Substitutions in a Minibinder Against a HAD Hydrolase Family Protein

A methionine on an exposed strand marked the middle of the binding site on the target, a HAD hydrolase family protein from the Terrabacteria group. An 86-residue minibinder was modeled against this strand and the neighboring helices. All structures were computed rather than measured, so every effect on binding is a prediction.

Target sequence: MSQLKLHNPGRVALLATDVDGVLTDGGMYFGPHGQAMKRFDVKDGYGLKMLQRSGVPVAWITADDSAITRARAEALRIDVVRNGVAEKLEALIQVARQLDCGMDAVVYMGDDLNDLPVCGKVGSFVAVADAVEQVHRVADAVTSAPGGYGAVRQVCEAIIEHNRRFG

Starting binder sequence: MVRARRRGDLVEFEVTPDELERVLDGLGEFGGQVMIGRVEDPDAEEESFLIVMALANFERTRRELELPPDEVRLNGVTLRLVDDDR

The two are predicted to dock like this:
Amino acid sequence: MSQLKLHNPGRVALLATDVDGVLTDGGMYFGPHGQAMKRFDVKDGYGLKMLQRSGVPVAWITADDSAITRARAEALRIDVVRNGVAEKLEALIQVARQLDCGMDAVVYMGDDLNDLPVCGKVGSFVAVADAVEQVHRVADAVTSAPGGYGAVRQVCEAIIEHNRRFG
Amino acid sequence: MVRARRRGDLVEFEVTPDELERVLDGLGEFGGQVMIGRVEDPDAEEESFLIVMALANFERTRRELELPPDEVRLNGVTLRLVDDDR
Repeated sequence: MSQLKLHNPGRVALLATDVDGVLTDGGMYFGPHGQAMKRFDVKDGYGLKMLQRSGVPVAWITADDSAITRARAEALRIDVVRNGVAEKLEALIQVARQLDCGMDAVVYMGDDLNDLPVCGKVGSFVAVADAVEQVHRVADAVTSAPGGYGAVRQVCEAIIEHNRRFG
Repeated sequence: MVRARRRGDLVEFEVTPDELERVLDGLGEFGGQVMIGRVEDPDAEEESFLIVMALANFERTRRELELPPDEVRLNGVTLRLVDDDR
């Protein structure tokens, strides 16, 4: 599990992730004045920046449409953000076209049933450690860290290492 | 300057969108998990966000980056740690 292996046949050209349950732990949190909060791991942000510097763009594809998610994405300069998405596969196909990226060059991270349509349609479908059982059964790889606890960082590092093989 | 209020084992502070990027980037690998919320203030000219993190992770960041006590400077943003009774 510490050695995440990607199944892409060539260089990875896009990392696409869900947000809740992948970049966050999926929990509902409230601050001292009742404001809704999301819990992120700063290591994931650092991983995304390292990946972007290596030449791999990042997309977030999420049902969420909160100001929190938009602010986090803006702070990280996320290359493509699709908020309020009901159909993840359709959105992902459009993002890949926007970036002139074949689906076999995509790594997608998911955690729940609404991510299932993506499985088998990308070069690697990666489940976070605490993804639902149905997602685990069909994932190409599984992180050792749960969502919101460094899972995205692990995939970022795996992509960078994978791409060194293709120079 | 941003006042970082200690509340038991947690630290909380408010940042603008520009400060959010600088602070979270500056926390690097040592900051751990952070909670981010939108501060609702209809009279505010600029949007702000509430950050909550473990005190232990705040102190670890300070130590690993060799920052001075009571004052943490992250990418041009100064956080000053204060007690919740101040």

That methionine, target Met37, lay beneath binder Met35, Leu50 and Val52. The binder's third strand paired with the target through backbone hydrogen bonds, while its first helix rested against target Ala71, Arg72 and Ala75. Each candidate was made from the best design so far, called the parent, and compared with it.

The first candidate, E12S+E47Q, was predicted to bind less strongly than the parent. Binder Glu12, on the second strand, had grazed target Pro32, and binder Glu47, in a loop, had grazed target Ala67. Neither replacement kept a steady contact. Such faint contacts explained little, although removing two negative charges may have mattered near a site rich in arginine and lysine.

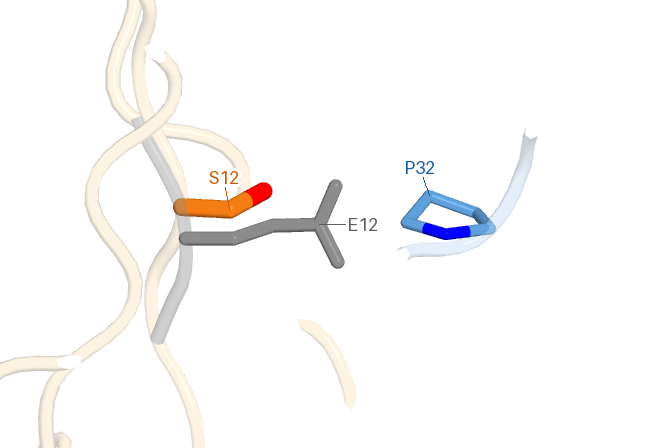
E12S near target Pro32, with the old side chain in gray, the new one in orange and target residues in blue. Each close-up shows one of several predicted models, with close polar atoms joined by dashes; only those that persist from model to model count as bonds in the text.

After E21I+V34T, predicted binding deteriorated sharply, and the binder could not be placed with confidence. Binder Glu21, on the first helix, had lain against target Ala75 and formed a salt bridge with Arg77, which isoleucine cannot make. Binder Val34 had paired its backbone with target Phe40 and touched Val42. Threonine has a similar shape but brings a hydroxyl into that nonpolar contact, so either substitution could have been responsible.

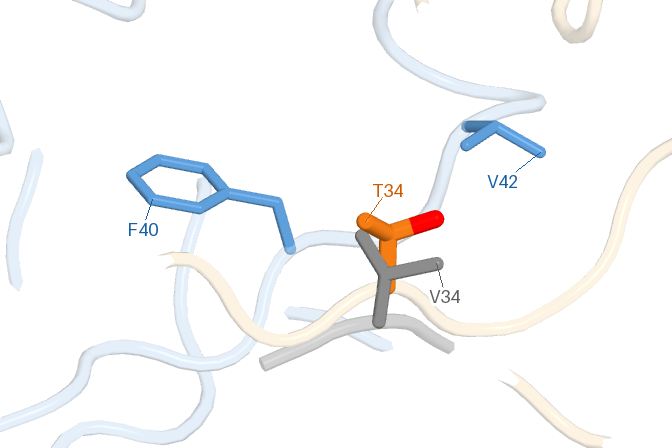
V34T with target Phe40 and Val42.

With D25E+G28P, the binder was expected to grip the target about as well as before. In the first helix, the longer Glu25 kept the salt bridge to target Lys49 and also reached Arg77, while Pro28, like the glycine, only brushed the target. Binder Leu27 gained contacts with target Val42 and Tyr46, but binder Val34 lost its packing on Val42. Gains and losses may have canceled, and the parent was retained.

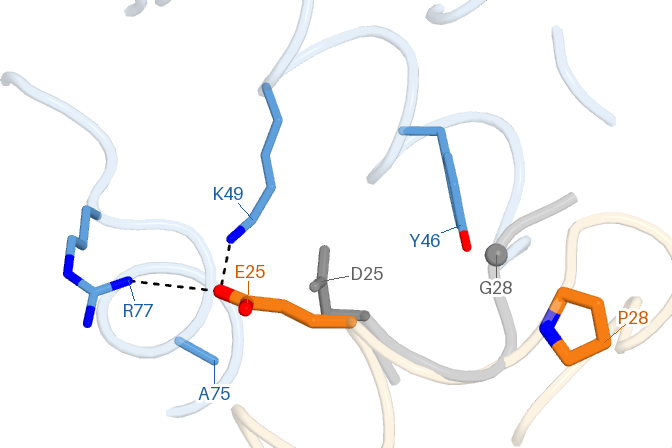
D25E+G28P with target Tyr46, Lys49, Ala75 and Arg77.

With L24A+G37L, the modeled complex seemed far more loosely bound and had no reliable arrangement. Binder Leu24 had rested on target Arg72, whose long side chain offers a nonpolar surface that alanine would struggle to reach. Binder Gly37, on the pairing strand, had sat close to target Ala36, Met37 and Ile68, where a leucine might not fit.

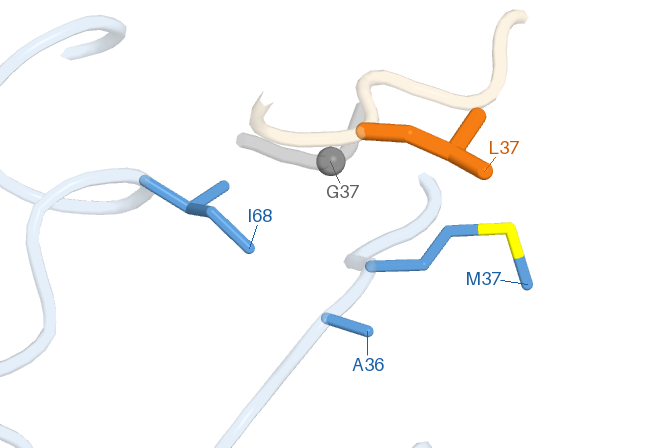
G37L with target Ala36, Met37 and Ile68.

With M35I+F49M in place, predicted engagement was much worse than the parent's, and the binder's position became uncertain. Binder Met35 had lain across target Tyr29, Met37 and Arg39, and Phe49, on the fourth strand, had covered target Ala71. Isoleucine branches next to the backbone, and methionine lacks a flat ring, so both patches may have fitted poorly.

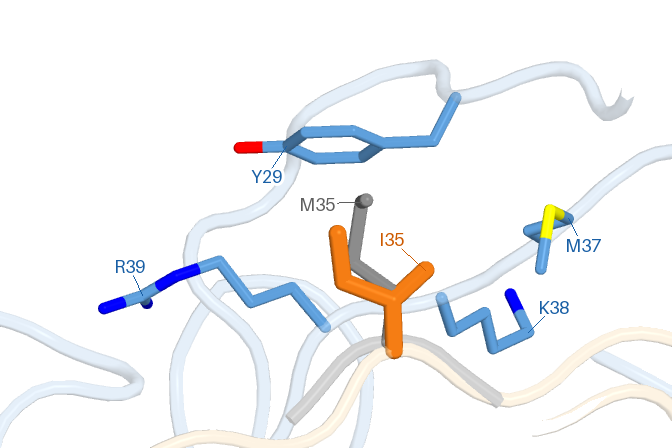
M35I with target Tyr29, Met37, Lys38 and Arg39.

For G37K+R38T, computed binding fell steeply, with no dependable docking. Threonine shortened binder residue 38, where arginine had leaned on target Ala67. Lysine put a long, charged side chain at position 37, beside target Met37 and Ile68, again raising the possibility of crowding.

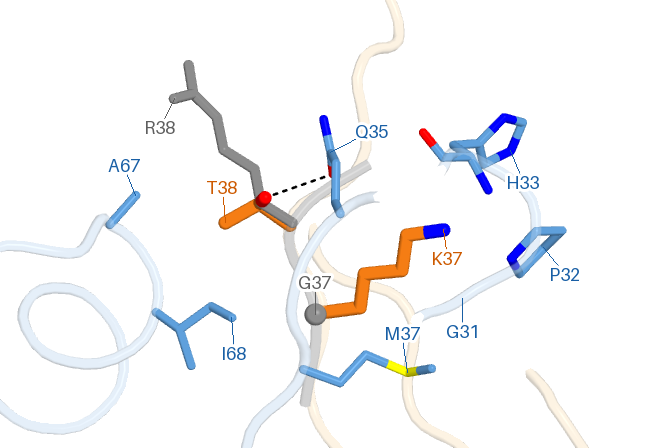
G37K+R38T with nearby target residues, including Met37, Ala67 and Ile68.

The E12N+I36M candidate was predicted to bind far less strongly than the parent, and no convincing complex emerged. Binder Glu12 had been peripheral, whereas Ile36 had bonded to the backbone of target Lys38 and packed against Phe40 and Ile68. Isoleucine favors strands and is less flexible than methionine, making position 36 the likelier, though unproven, cause.

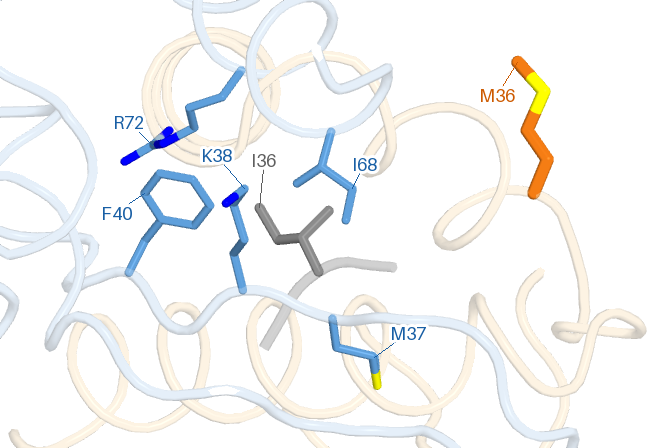
I36M laid onto the parent's pose, with target Met37, Lys38, Phe40, Ile68 and Arg72.

After D25Q+M35Y, predicted binding deteriorated greatly. Binder Gln25 still touched target Lys49 but, being neutral, lost the salt bridge. Binder Tyr35 met target Tyr29, Met37 and Arg39, just as methionine had. The missing charge pair or an awkward fit of the larger ring could have accounted for the decline.

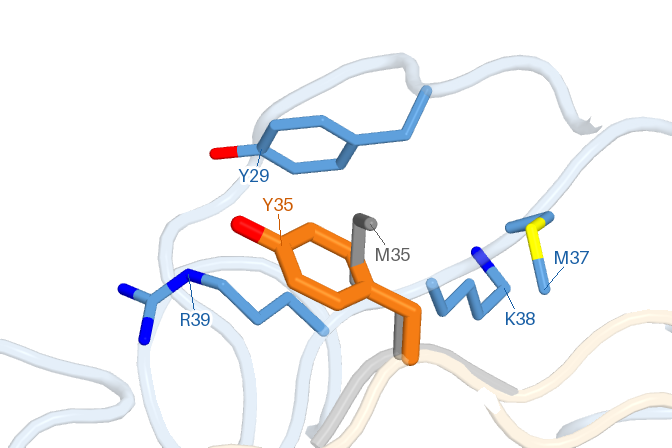
M35Y with target Tyr29, Met37, Lys38 and Arg39.

With L24N+E29S+G37Y, the binder was expected to grip far worse, and its placement was unresolved. Asparagine made the binder's contact point for target Arg72 polar, and serine removed the charge that had paired with target Arg153. Tyrosine became the third bulky replacement for binder Gly37 to accompany a large decline. This suggested limited room there, although none had been tested alone.

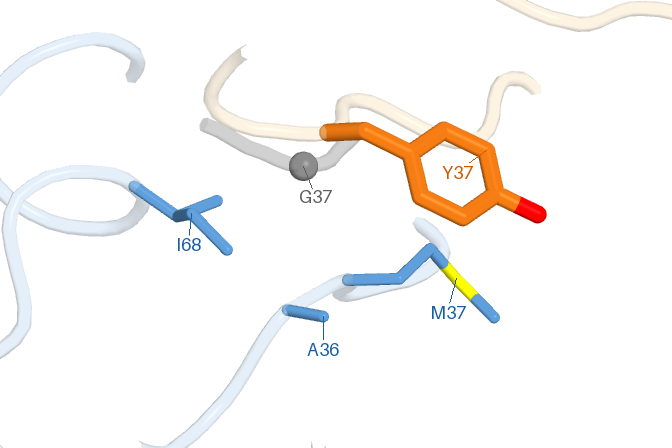
G37Y with target Ala36, Met37 and Ile68.

With M35L+R38A, the modeled complex seemed more tightly bound. Binder Leu35 kept the contacts with target Tyr29, Met37 and Arg39, using a less flexible side chain of similar size. Binder Ala38 only skimmed the surface around target Ala67 and Ile68. Elsewhere, binder Leu27 settled on target Val42, and binder Glu47 formed a salt bridge with target Arg70. Leucine's fit, removal of the bulky arginine, or both may have helped. This candidate became the parent.

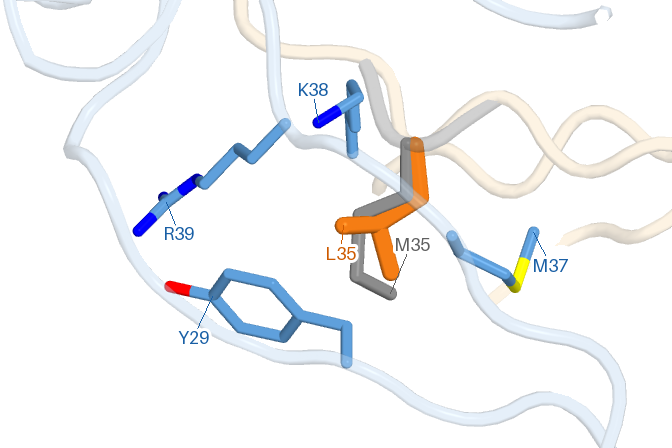
M35L with target Tyr29, Met37, Lys38 and Arg39.

With E29P+Q33P in place, the target was predicted to be engaged better than by the parent. Binder Pro29 lay against target Tyr46, as Glu29 had in the parent. Binder Pro33 kept contact with target Arg39 but gave up the glutamine's contacts with Asp41 and Tyr149, including a hydrogen bond to Asp41. Binder Gly32 gained a backbone hydrogen bond to Asp41, and binder Val34 gained packing on target Phe40. Proline restricts the backbone, so the pair may have steadied the turn from helix into strand. Both were carried forward.

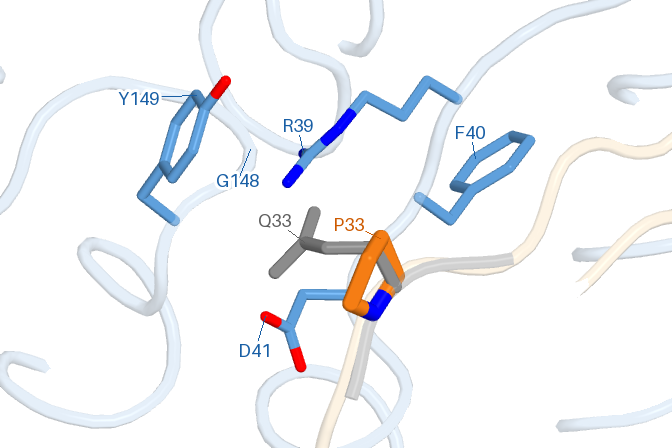
Q33P with target Arg39, Phe40, Asp41, Gly148 and Tyr149.

For V2I+L20M+T61V, computed binding went up. Binder Met20 covered target Ala71 and Ala75, as leucine had, while positions 2 and 61, on the first strand and second helix, had no steady target contact before or after. The contacts did not explain the gain, which might have reflected closer fit or better packing within the binder. All three substitutions passed into the new parent.

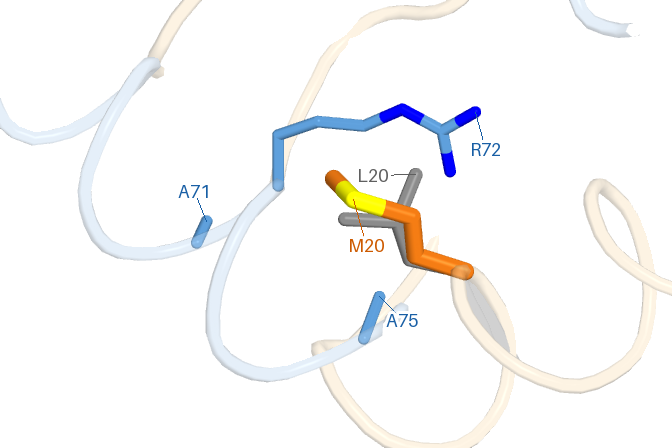
L20M with target Ala71, Arg72 and Ala75.

The P33H+L67N candidate was predicted to bind less strongly than the parent. Binder His33 hydrogen-bonded to target Arg39, Asp41 and the backbone of Gly148, and touched Tyr149. However, the bond from binder Gly32 to Asp41 and the packing of binder Val34 on Phe40, both gained with the prolines, disappeared. Binder loop residue 67 had no steady target contact in either form. Close seating of the strand thus appeared to matter more than extra side-chain hydrogen bonds.

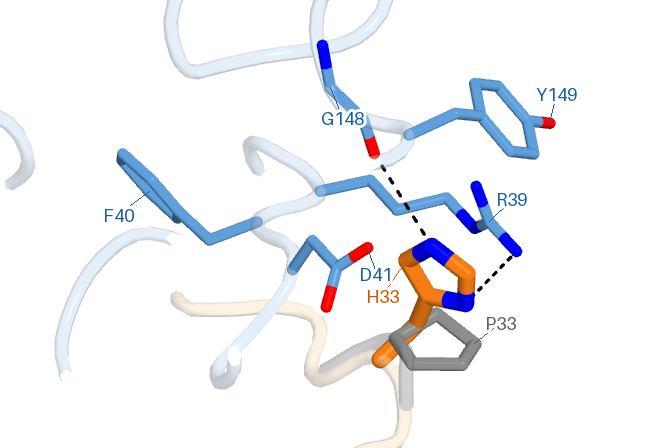
P33H with target Arg39, Phe40, Asp41, Gly148 and Tyr149.

After V34A+L35A+V52T, predicted binding deteriorated. Binder Ala34 preserved the backbone pairing with target Phe40 but lost the packing on Phe40 and Val42. Binder Ala35 no longer reached target Tyr29, and both it and the polar Thr52 made only glancing contact with target Met37. Strand pairing evidently needed support from nonpolar side chains.

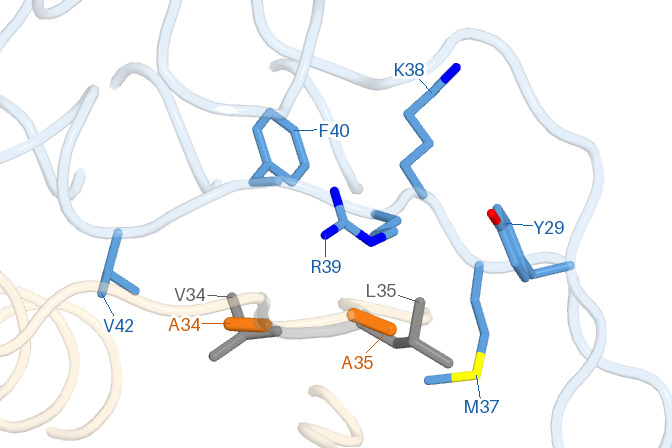
V34A+L35A with target Tyr29, Met37, Lys38, Arg39, Phe40 and Val42.

With L27A+L35H, the binder was expected to grip the target worse. Binder Ala27 scarcely reached target Val42, although binder Leu24 picked up a contact there. Binder His35 retained leucine's three partners, target Tyr29, Met37 and Arg39, but its polar ring may have suited their hydrocarbon surfaces less well.

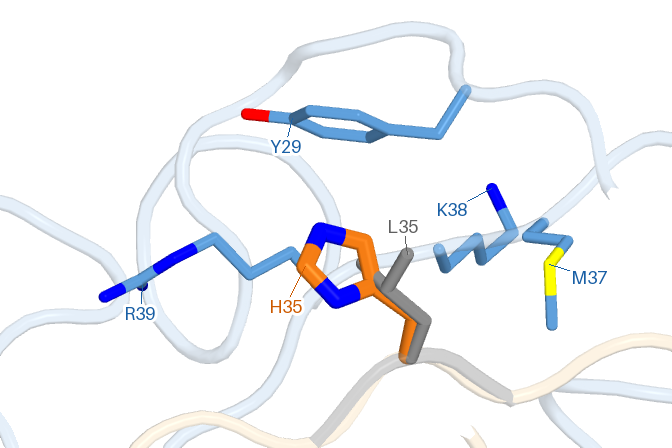
L35H with target Tyr29, Met37, Lys38 and Arg39.

With P29D+L50F, the modeled complex seemed much more loosely bound. Binder Asp29 hardly met target Tyr46, on which proline had rested. On the fourth strand, binder Leu50 had fitted against target Pro32 and Met37, whereas the larger Phe50 lay against Gln35 instead. Two nonpolar patches were thereby weakened, and either could have driven the decline.

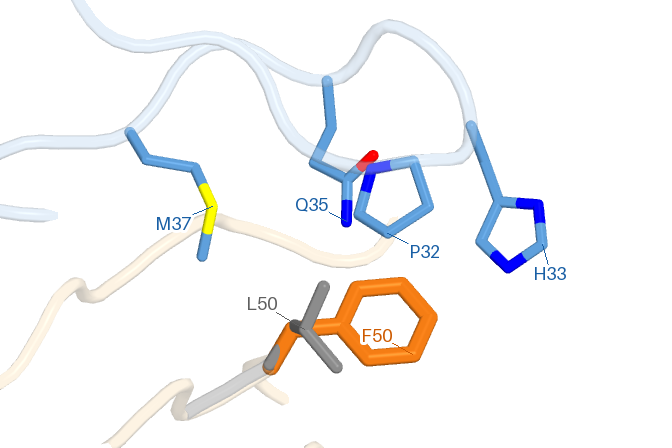
L50F with target Pro32, His33, Gln35 and Met37.

The best design overall carried V2I+L20M+E29P+Q33P+M35L+R38A+T61V. It was predicted to bind far better than the starting design, through a confidently modeled interface.

Final binder sequence: MIRARRRGDLVEFEVTPDEMERVLDGLGPFGGPVLIGAVEDPDAEEESFLIVMALANFERVRRELELPPDEVRLNGVTLRLVDDDR

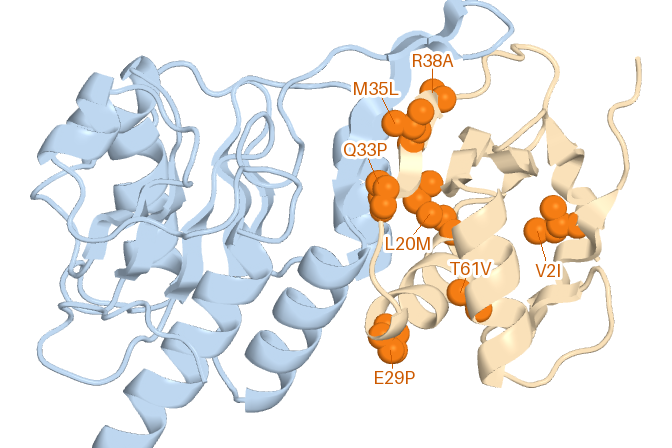
The final complex, with the target in pale blue, the binder in pale orange and side chains that differ from the start as orange spheres.

The predictions favored a binder that paired its backbone with target Lys38, Phe40 and Val42 and surrounded that pairing with medium-sized nonpolar side chains. Binder Val34 and Ile36 covered target Phe40, while binder Leu35, Leu50 and Val52 enclosed target Met37. Prolines at binder positions 29 and 33 suited the entry to the strand, with glycine at 37 and alanine at 38 at its far end. Binder Met20, Leu24, Leu27 and Phe49 supplied nonpolar cover for the target's helices, and acidic residues at binder positions 21 and 25 met target Arg77 and Lys49.

Because substitutions were always tested together, individual preferences remained inferences. The predictions disfavored bulk at binder position 37, rings at 35 and 50, loss of the acidic groups at 21 and 25, and small or polar replacements in the nonpolar patches. They also argued against adding side-chain hydrogen bonds at the expense of a closely seated strand.